Client: The target is a bacterial alpha-L-glutamate ligase: MGKINILLLGVGGNVTQGILAVLNKKREQYNVIGACISEESIGLYMCDKSYISPLASEATFIKWLIDICNKEKIDIIFTGVEEIIFKIIENEEFIKNSTKAIFIGSSLEKLKIGNDKLKTCEWLKENNLNYPCFADGNKNSEIQELIKKVGFPLIAKPKNGKGSQGINILNSYDQLTNIEELDKYVIQEYLGSDNEEYTVGCYSNKEGKTQDIIIMKRKLKYGTTFMAEIVQNELVYQEARKICDLFQPKGPLNIQMRVHNNKAICFELNVRFSGTTPFRAEWGYNDVEAIIQEYIFNENIEGFLNPLKSAKGYRYFNEIYIDLEMERNLKKNNYSLNTGKNKEEKRIK

The starting minibinder is: MTEEELRELFRRAMRAFAKSNDQFVIQAEASNFISSLEKLFGPGDDEAFRRARFLLRRGNDDDLGEIYQLLLELGFKFLGFSDDDEFYE

Folding the sequences together gives this model.
């Protein structure tokens, strides 16, 4: 019986490690090859084979990717790393013509809508969806109208991340005028921590039909999801469904929403897997497996994504132990079999 | 700005990571610290600094766990904090 050969790119990243955790639920069905830029990426030691990759921004990345996909006979590529997603989609035709490996991701246009925070707001507005009041940081008249309409506080978000100072919460006009390179930002009404935040998972099948939607609340601790909980909210459900119907992602779409004045308002579109992926998979919303079923096995996934009505989970701290031979191989050769896996098997009875 | 003012910005960022459930509050405090560290110390080629700045400019909440660890490293290196320091009360 042949295993599916899966390549996990950026396996040191939080989202990609979550994908790995989901694959581990049916690990016997998969041969998992991991790659990341540093041997300190713990996910490398949890795969069957692992590679040190170039950065997605390096000129050698696509050739390296094709070489690995052909060498390891990769059937499907997964990643939670946005810049890797962009690089693959930008080179989609070349990859498709050079290897059998598939990658399921939304079009470049749709990736840009999610990645550029101004384009996100513009797309929501243009489609008559709920959106936070906003202004292009490059257009003072829009900024003045925004201030008149909603006042302070405001939030300044980098449009696409380059050349900015990161996110700023603005409580006064003086703080706004102190932002360097304001033209690199979108300025939005700040809906505040008092508004309920929802993390919403969506999926469209290969025919563009919206599947079921999972709605969660989460709590963060030390920058990670400490707790996730399935909740029911009709406002969030209806708005998220409209967004997914209109956006028509290929693969996962993740929507961050806040409820304000009895409206569910999207403030972020993540056109990729979510950091909540392992929680969802446990609760009947395994979008990793949905992709495999649909695109590798060509199965109809209608009804496959069927989340529980309620559930709650906590993430905890845990350890892995590595074989130093594998670490040395990665450092010296940019490649290793998982030498620790064989030693673990000897100790299990 | 003084070193003590930068230390207070670091404490604010660490308190945000420990207590805030608002990703934007966390990102804003971390960004303020990183920008101020750059202005005061000019960390240059420091790997933790460059990585933290890149991730914060991207503004992706799924990176916050890594950012937290990077900021701890920077606090140790440049400001003399240790693992035993408490940043919130």
């Amino acid at each position: 019986m042949g295993k599916i050969n899966i390549l996990l790119l950026g396996v040191g990243g939080n989202v990609t490690q979550g994908i790995l955790a989901v694959l581990n639920k049916k690990r016997e069905q998969y041969n998992v090859i991991g790659a990341c830029i540093s041997e300190e990426s713990i996910g490398l030691y949890m795969c069957d084979k692992s590679y040190i990759s170039p950065l997605a921004s390096e000129a050698t990345f696509i050739k390296w990717l094709i070489d690995i996909c052909n060498k390891e006979k990769i059937d499907i590529i997964f990643t939670g790393v946005e810049e890797i997603i962009f690089k693959i989609i930008e080179n989609e035709e070349f990859i498709k013509n050079s290897t059998k490996a598939i990658f399921i991701g939304s079009s470049l246009e749709k990736l840009k809508i999610g990645n550029d925070k101004l384009k996100t707001c513009e797309w929501l507005k243009e489609n008559n969806l709920n959106y936070p009041c906003f202004a292009d940081g490059n257009k003072n008249s829009e900024i003045q109208e925004l201030i008149k309409k909603v006042g302070f506080p405001l939030i300044a978000k980098p449009k696409n991340g380059k050349g900015s100072q990161g996110i700023n919460i603005l409580n006064s006009y003086d703080q706004l005028t102190n932002i360097e390179e304001l033209d690199k930002y979108v300025i939005q009404e700040y809906l505040g921590s008092d508004n309920e935040e929802y993390t919403v998972g969506c999926y469209s099948n290969k025919e563009g039909k919206t599947q079921d939607i999972i709605i969660m609340k989460r709590k963060l601790k030390y920058g990670t999801t400490f707790m996730a909980e399935i909740v029911q909210n009709e406002l969030v459900y209806q708005e998220a469904r409209k967004i997914c119907d209109l956006f028509q992602p290929k693969g996962p779409l993740n929507i961050q929403m806040r409820v304000h004045n009895n409206k569910a308002i999207c403030f972020e579109l993540n056109v990729r897997f979510s950091g909540t992926t392992p929680f969802r998979a446990e609760w009947g919303y395994n979008d990793v497996e949905a992709i495999i079923q649909e695109y590798i096995f060509n199965e109809n996934i209608e009804g496959f994504l069927n989340p529980l009505k309620s559930a709650k989970g906590y993430r905890y701290f845990n350890e892995i132990y590595i074989d130093l031979e594998m670490e040395r191989n990665l450092k010296k050769n940019n490649y290793s079999l998982n030498t620790g896996k064989n030693k673990e098997e000897k100790r299990i009875k | 700005m003084t070193e003590e003012e930068l230390r207070e910005l670091f404490r604010r960022a660490m308190r945000a990571f420990a207590k805030s459930n608002d990703q934007f509050v966390i990102q804003a405090e971390a960004s303020n610290f990183i920008s101020s560290l750059e202005k005061l110390f000019g960390p240059g080629d420091d790997e933790a600094f460059r990585r933290a700045r890149f991730l914060l400019r991207r503004g992706n909440d799924d990176d916050l766990g890594e950012i937290y660890q990077l900021l701890l490293e920077l606090g140790f290196k440049f400001l003399g904090f240790s693992d035993d320091d408490e940043f919130y009360e």

Consultant: All structures and outcomes here are computed, so effects on binding are plausible estimates rather than measurements.

Client: In the binder, what about asparagine in place of Phe24, isoleucine in place of Ala28 and glutamate in place of Asp62?

Consultant: Phe24 rests against target residues including Ile155, Ile167, Tyr190 and Phe267. Ala28 meets the target's Ile167 and Ile169, and Asp62 pairs with its Arg272. The variant scores far below the start, with no reliable placement on the target. Polar asparagine probably suits that greasy pocket poorly, though the substitutions aren't separated.

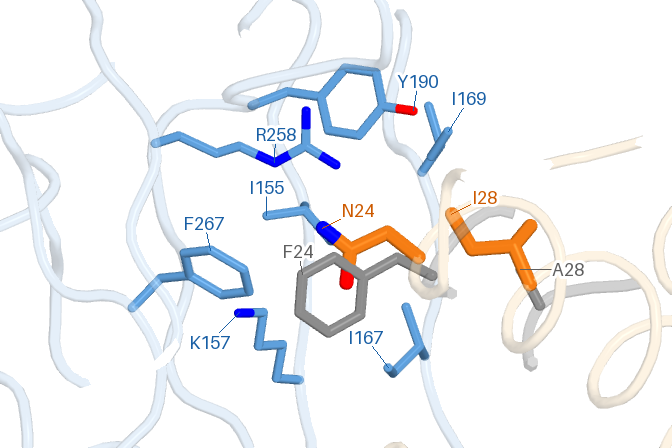
Asparagine in place of Phe24 and isoleucine in place of Ala28 near target Ile155, Ile167 and Phe267, with old side chains gray, new ones orange and target residues blue. Each close-up shows one of several predicted models, with close polar atoms joined by dashes; only those that persist from model to model count as bonds in the text.

Client: And asparagine in place of Ser31, leucine in place of Phe54 and glutamate in place of Asp62?

Consultant: Ser31 grazes target residues 165–167, Phe54 brushes the target's Glu83, and Asp62 touches its Val15 and Arg272. This ranks higher and becomes the best design so far. Asn31 hydrogen-bonds to the backbone of target Gly166 and Ile167, and Glu62 to target Asn14 and Gly275. Leu54 makes no lasting contact. Longer polar side chains may reach partners that shorter ones miss.

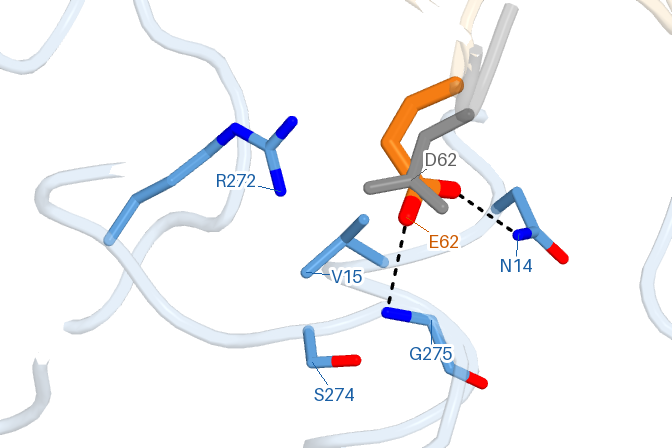
Glutamate in place of Asp62, with target Asn14, Val15, Arg272 and Gly275.

Client: Arginine in place of Ser35, lysine in place of Arg53 and aspartate in place of Asn60?

Consultant: Ser35 and Asn60 hydrogen-bond to target Gln165 and Arg272 respectively, while Arg53 skims target Ser164. The variant scores level with the best design so far, which stays. Arg35 bonds to target Asn168. Asp60 forms a salt bridge with target Arg272 but nears the target's negative Glu82, so attraction and repulsion may cancel.

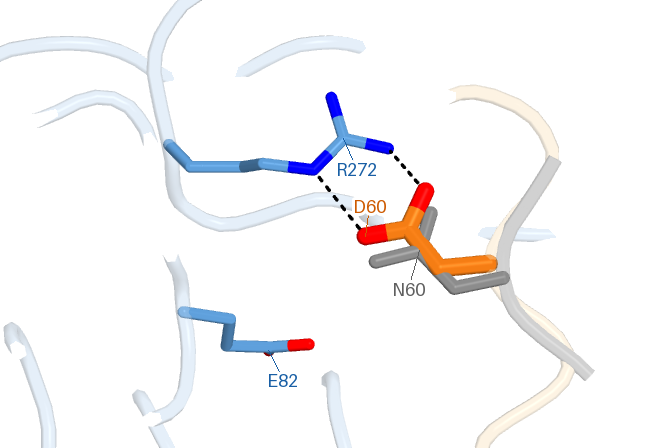
Aspartate in place of Asn60, with target Glu82 and Arg272.

Client: Proline in place of Ala18 and isoleucine in place of Val25?

Consultant: Ala18 lies against target Tyr222, and Val25 only brushes target Ile169 and Tyr190. Predicted binding is weaker, so both substitutions are dropped. Their contacts change little, but binder Phe17 loses target Gly223. Proline, lacking a backbone NH, may distort the first helix.

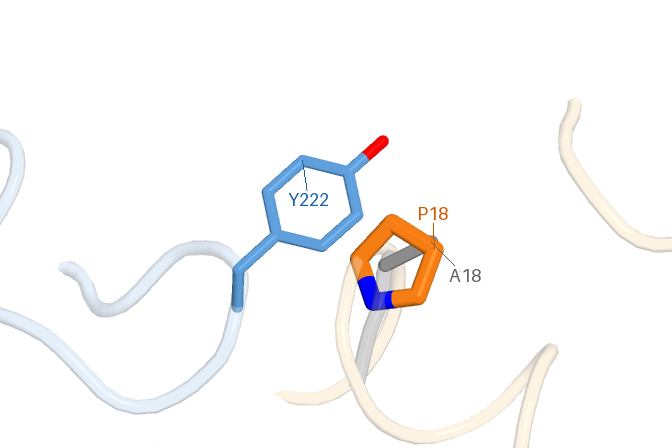
Proline in place of Ala18, with target Tyr222.

Client: Alanine in place of Phe17, threonine in place of Ile26 and phenylalanine in place of Tyr68?

Consultant: Phe17 covers target Tyr222 and Gly223, Tyr68 also meets that tyrosine, and Ile26 grazes target Leu220. The variant ranks far lower and is discarded. No dependable bound arrangement emerges. Removing the ring at 17 could leave the target loop unsupported, though the other substitutions may contribute.

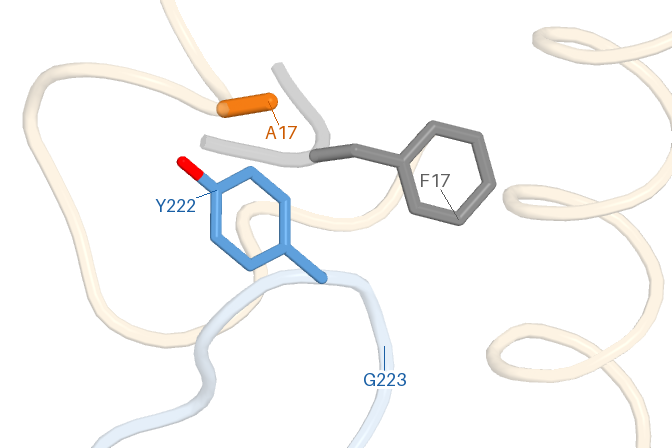
Alanine in place of Phe17, overlaid on the earlier design's pose, with target Tyr222 and Gly223.

Client: Histidine in place of Tyr68 and asparagine in place of Glu89?

Consultant: Tyr68 leans on target Tyr222, while Glu89, at the binder's tip, has no regular partner. Predicted binding is stronger, and both are kept. His68 still meets target Tyr222 and Asn89 remains free, so the contacts don't explain the gain.

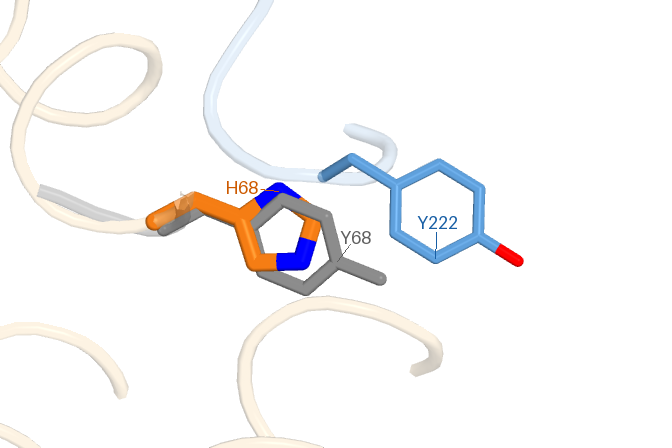
Histidine in place of Tyr68, with target Tyr222.

Client: Methionine in place of Gln23 and aspartate in place of Glu62?

Consultant: Gln23 hydrogen-bonds to target Glu268, and Glu62 lies along target Arg272, pairing with its charge. This scores below the best design so far and is set aside. Met23 trades the hydrogen bond for contact with target Phe267. Asp62 keeps the salt bridge but loses the packing against the arginine, and binder Asp61 loses its own bridge there. The shorter acid may fit less well.

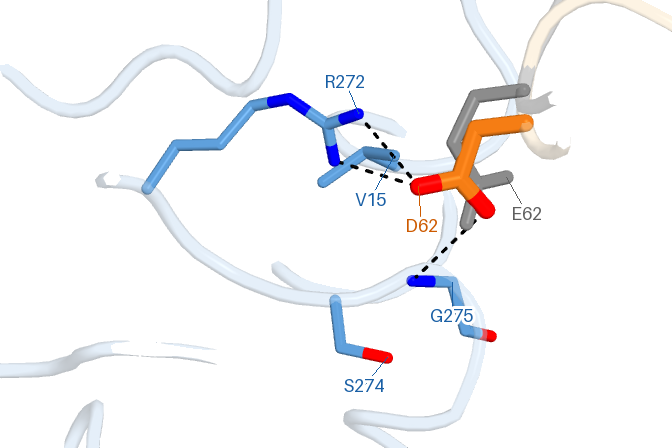
Aspartate in place of Glu62, with target Val15, Arg272 and Gly275.

Client: Aspartate in place of Asn60, this time with proline in place of Asp83?

Consultant: Asn60 hydrogen-bonds to target Arg272, and Asp83 sits in a loop without lasting target contact. The variant ranks higher, becoming the best design so far. Asp60 bridges to target Arg272, binder Glu62 gives up that bridge, and binder Asp61 gains a bond to target Gln256. Pro83 may stiffen its loop. Since Asp60 brought no net gain with different companions, the credit is uncertain.

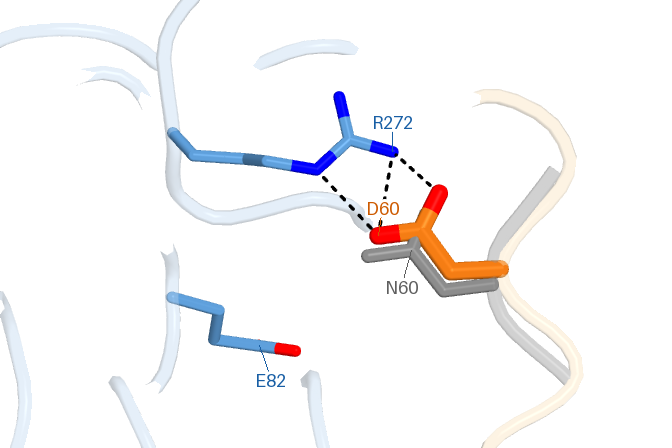
Aspartate in place of Asn60, beside target Glu82 and Arg272.

Client: Lysine in place of Phe41 and serine in place of Leu54?

Consultant: Neither original residue regularly touches the target. Predicted binding is about unchanged, and neither substitution is adopted. The replacements also make no lasting contact, which probably explains the tolerance.

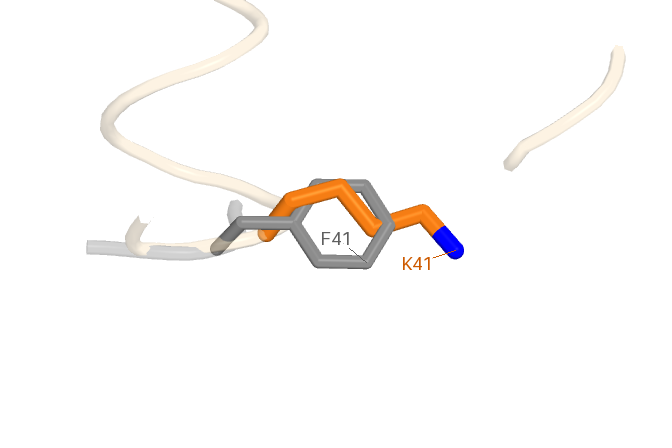
Lysine in place of Phe41, with no target residue close enough to draw.

Client: Asparagine in place of Asp60 and aspartate in place of Glu62?

Consultant: Asp60 pairs with target Arg272, while Glu62 lies against it and bonds to target Asn14 and Gly275. The variant ranks lower, so the earlier residues stay. Asn60 bonds to target Glu82 instead. Asp62 takes up the salt bridge but loses both hydrogen bonds, again suggesting that length matters at 62.

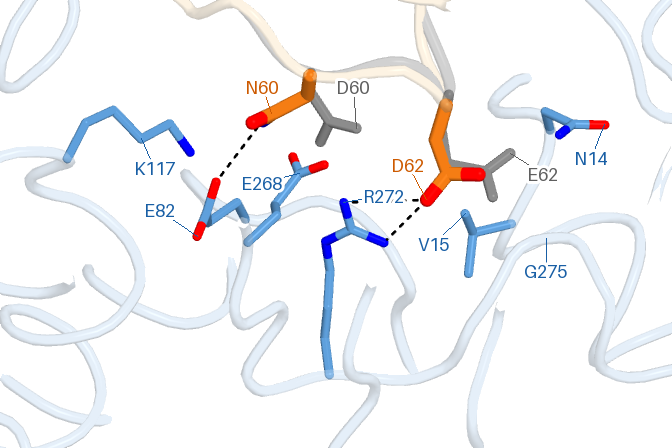
Asparagine in place of Asp60 and aspartate in place of Glu62, with target Asn14, Glu82, Arg272 and Gly275.

Client: Phenylalanine in place of Ile26 and glutamate in place of Asp60?

Consultant: Ile26 just reaches target Leu220, and Asp60 sits between target Glu82 and Arg272. This scores far below the best design so far and goes no further. Glu60 keeps the same partners and Phe26 has none, yet binder Asn21, Asp61 and His68 each lose a contact. Both variants altering Ile26 fare very poorly, so it may support the binder's fold, though it never changes alone.

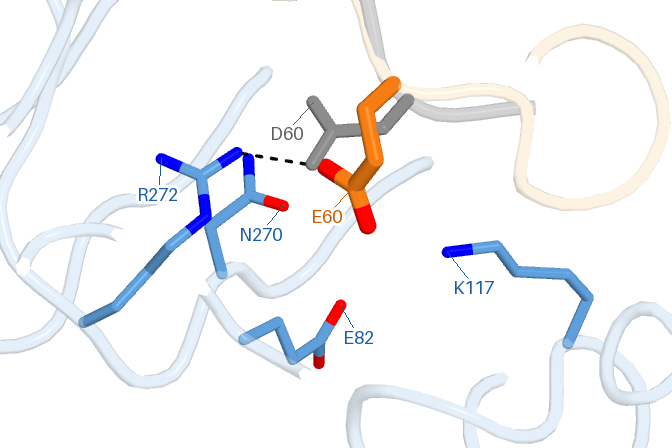
Glutamate in place of Asp60, with target Glu82, Lys117 and Arg272.

Client: Phenylalanine in place of Asp22 and tyrosine in place of Gly65?

Consultant: Asp22 bonds to target Tyr190 and pairs with target Arg258, while Gly65 skims target residues 222–224. Predicted binding is weaker, and neither is kept. Tyr65 makes a backbone hydrogen bond with target Gly223. Phe22 rests on the aspartate's former partners, but losing the polar bonds probably costs more than that packing returns.

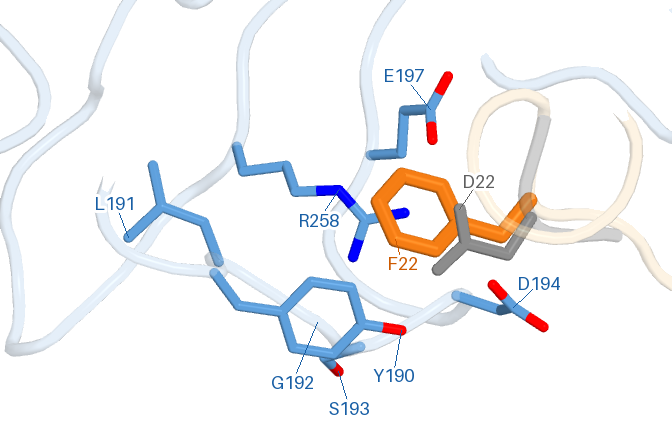
Phenylalanine in place of Asp22, with target Tyr190, Ser193 and Arg258.

Client: Leucine in place of Phe24, serine in place of Ala28 and histidine in place of Arg57?

Consultant: Phe24 fills the hydrophobic pocket, Ala28 meets target Asn168 and Ile169, and Arg57 lies on the target's loop around Gly163. The variant ranks about equal, leaving the best design so far unchanged. Leu24 retains most pocket contacts, Ser28 bonds to the backbone of target Ile169, and His57 makes several bonds to the loop's backbone. A nonpolar side chain may suffice at 24.

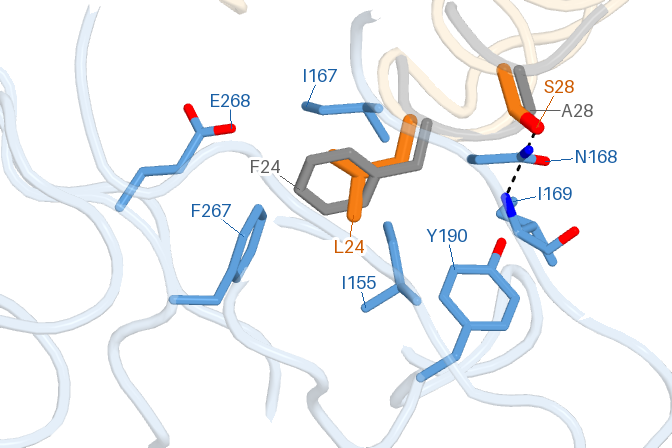
Leucine in place of Phe24 and serine in place of Ala28, with target Ile155, Ile167, Ile169 and Phe267.

Client: Glutamine in place of Asp22, isoleucine in place of Lys39 and threonine in place of Arg53?

Consultant: Asp22 holds target Tyr190 and Arg258, Lys39 brushes target Glu180, and Arg53 now bonds to the backbone of target Ser164. The variant scores below the best design so far and is dropped. Ile39 and Thr53 lose touch with the target. Gln22 keeps the tyrosine bond but not the salt bridge, again suggesting that the charge at 22 matters.

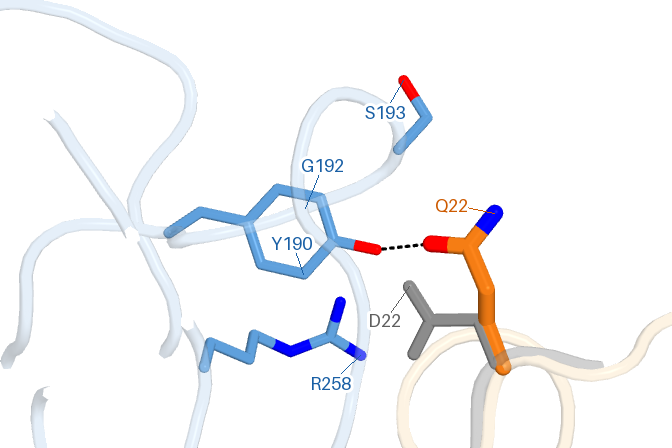
Glutamine in place of Asp22, with target Tyr190, Ser193 and Arg258.

Client: Tyrosine in place of Phe17, glutamate in place of Ala28 and tyrosine in place of Asn31?

Consultant: Phe17 covers target Tyr222, Ala28 meets target Asn168 and Ile169, and Asn31 bonds to target Gly166 and Ile167. Predicted binding is much weaker, so none is retained. Tyr17 preserves its contacts, but Tyr31 swaps two backbone partners for one, target Ser164. Glu28 bonds to the backbone of target Ile169, yet puts charge beside that nonpolar side chain. Either of those changes could be costly.

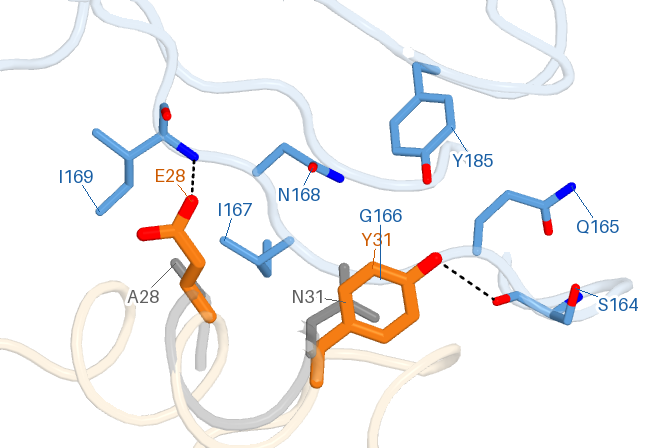
Tyrosine in place of Asn31 and glutamate in place of Ala28, with target Ser164, Gly166, Ile167 and Ile169.

Client: Which design is best overall?

Consultant: The one carrying Asn31, Leu54, Asp60, Glu62, His68, Pro83 and Asn89. It ranks far above the start, with a confidently predicted interface: MTEEELRELFRRAMRAFAKSNDQFVIQAEANNFISSLEKLFGPGDDEAFRRARLLLRRGDDEDLGEIHQLLLELGFKFLGFSPDDEFYN

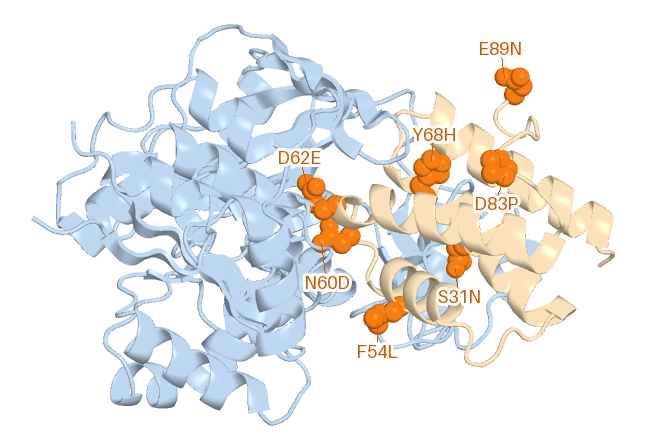
The final complex, with target pale blue, binder pale orange and side chains that differ from the start as orange spheres.

Client: What does this target want from a binder?

Consultant: The predictions favor phenylalanine or leucine at binder position 24, in the target's Ile155, Ile167, Tyr190 and Phe267 pocket, with a small residue at 28. Binder Phe17, Ala18 and His68 surround target Tyr222, while Asn21 and Asn31 bond to target backbone.

They also favor acids facing the target's arginines: binder Asp22 at Arg258, Asp61 at Arg218 and Arg272, and Asp60 at Arg272, with the longer Glu62 reaching target Asn14 and Gly275.

Because substitutions come in groups, the cautions are inferences. The predictions lean against a polar residue at 24, bulk at 28 or 31, proline at 18, losing the charge at 22, shortening Glu62, and replacing Phe17 or Ile26.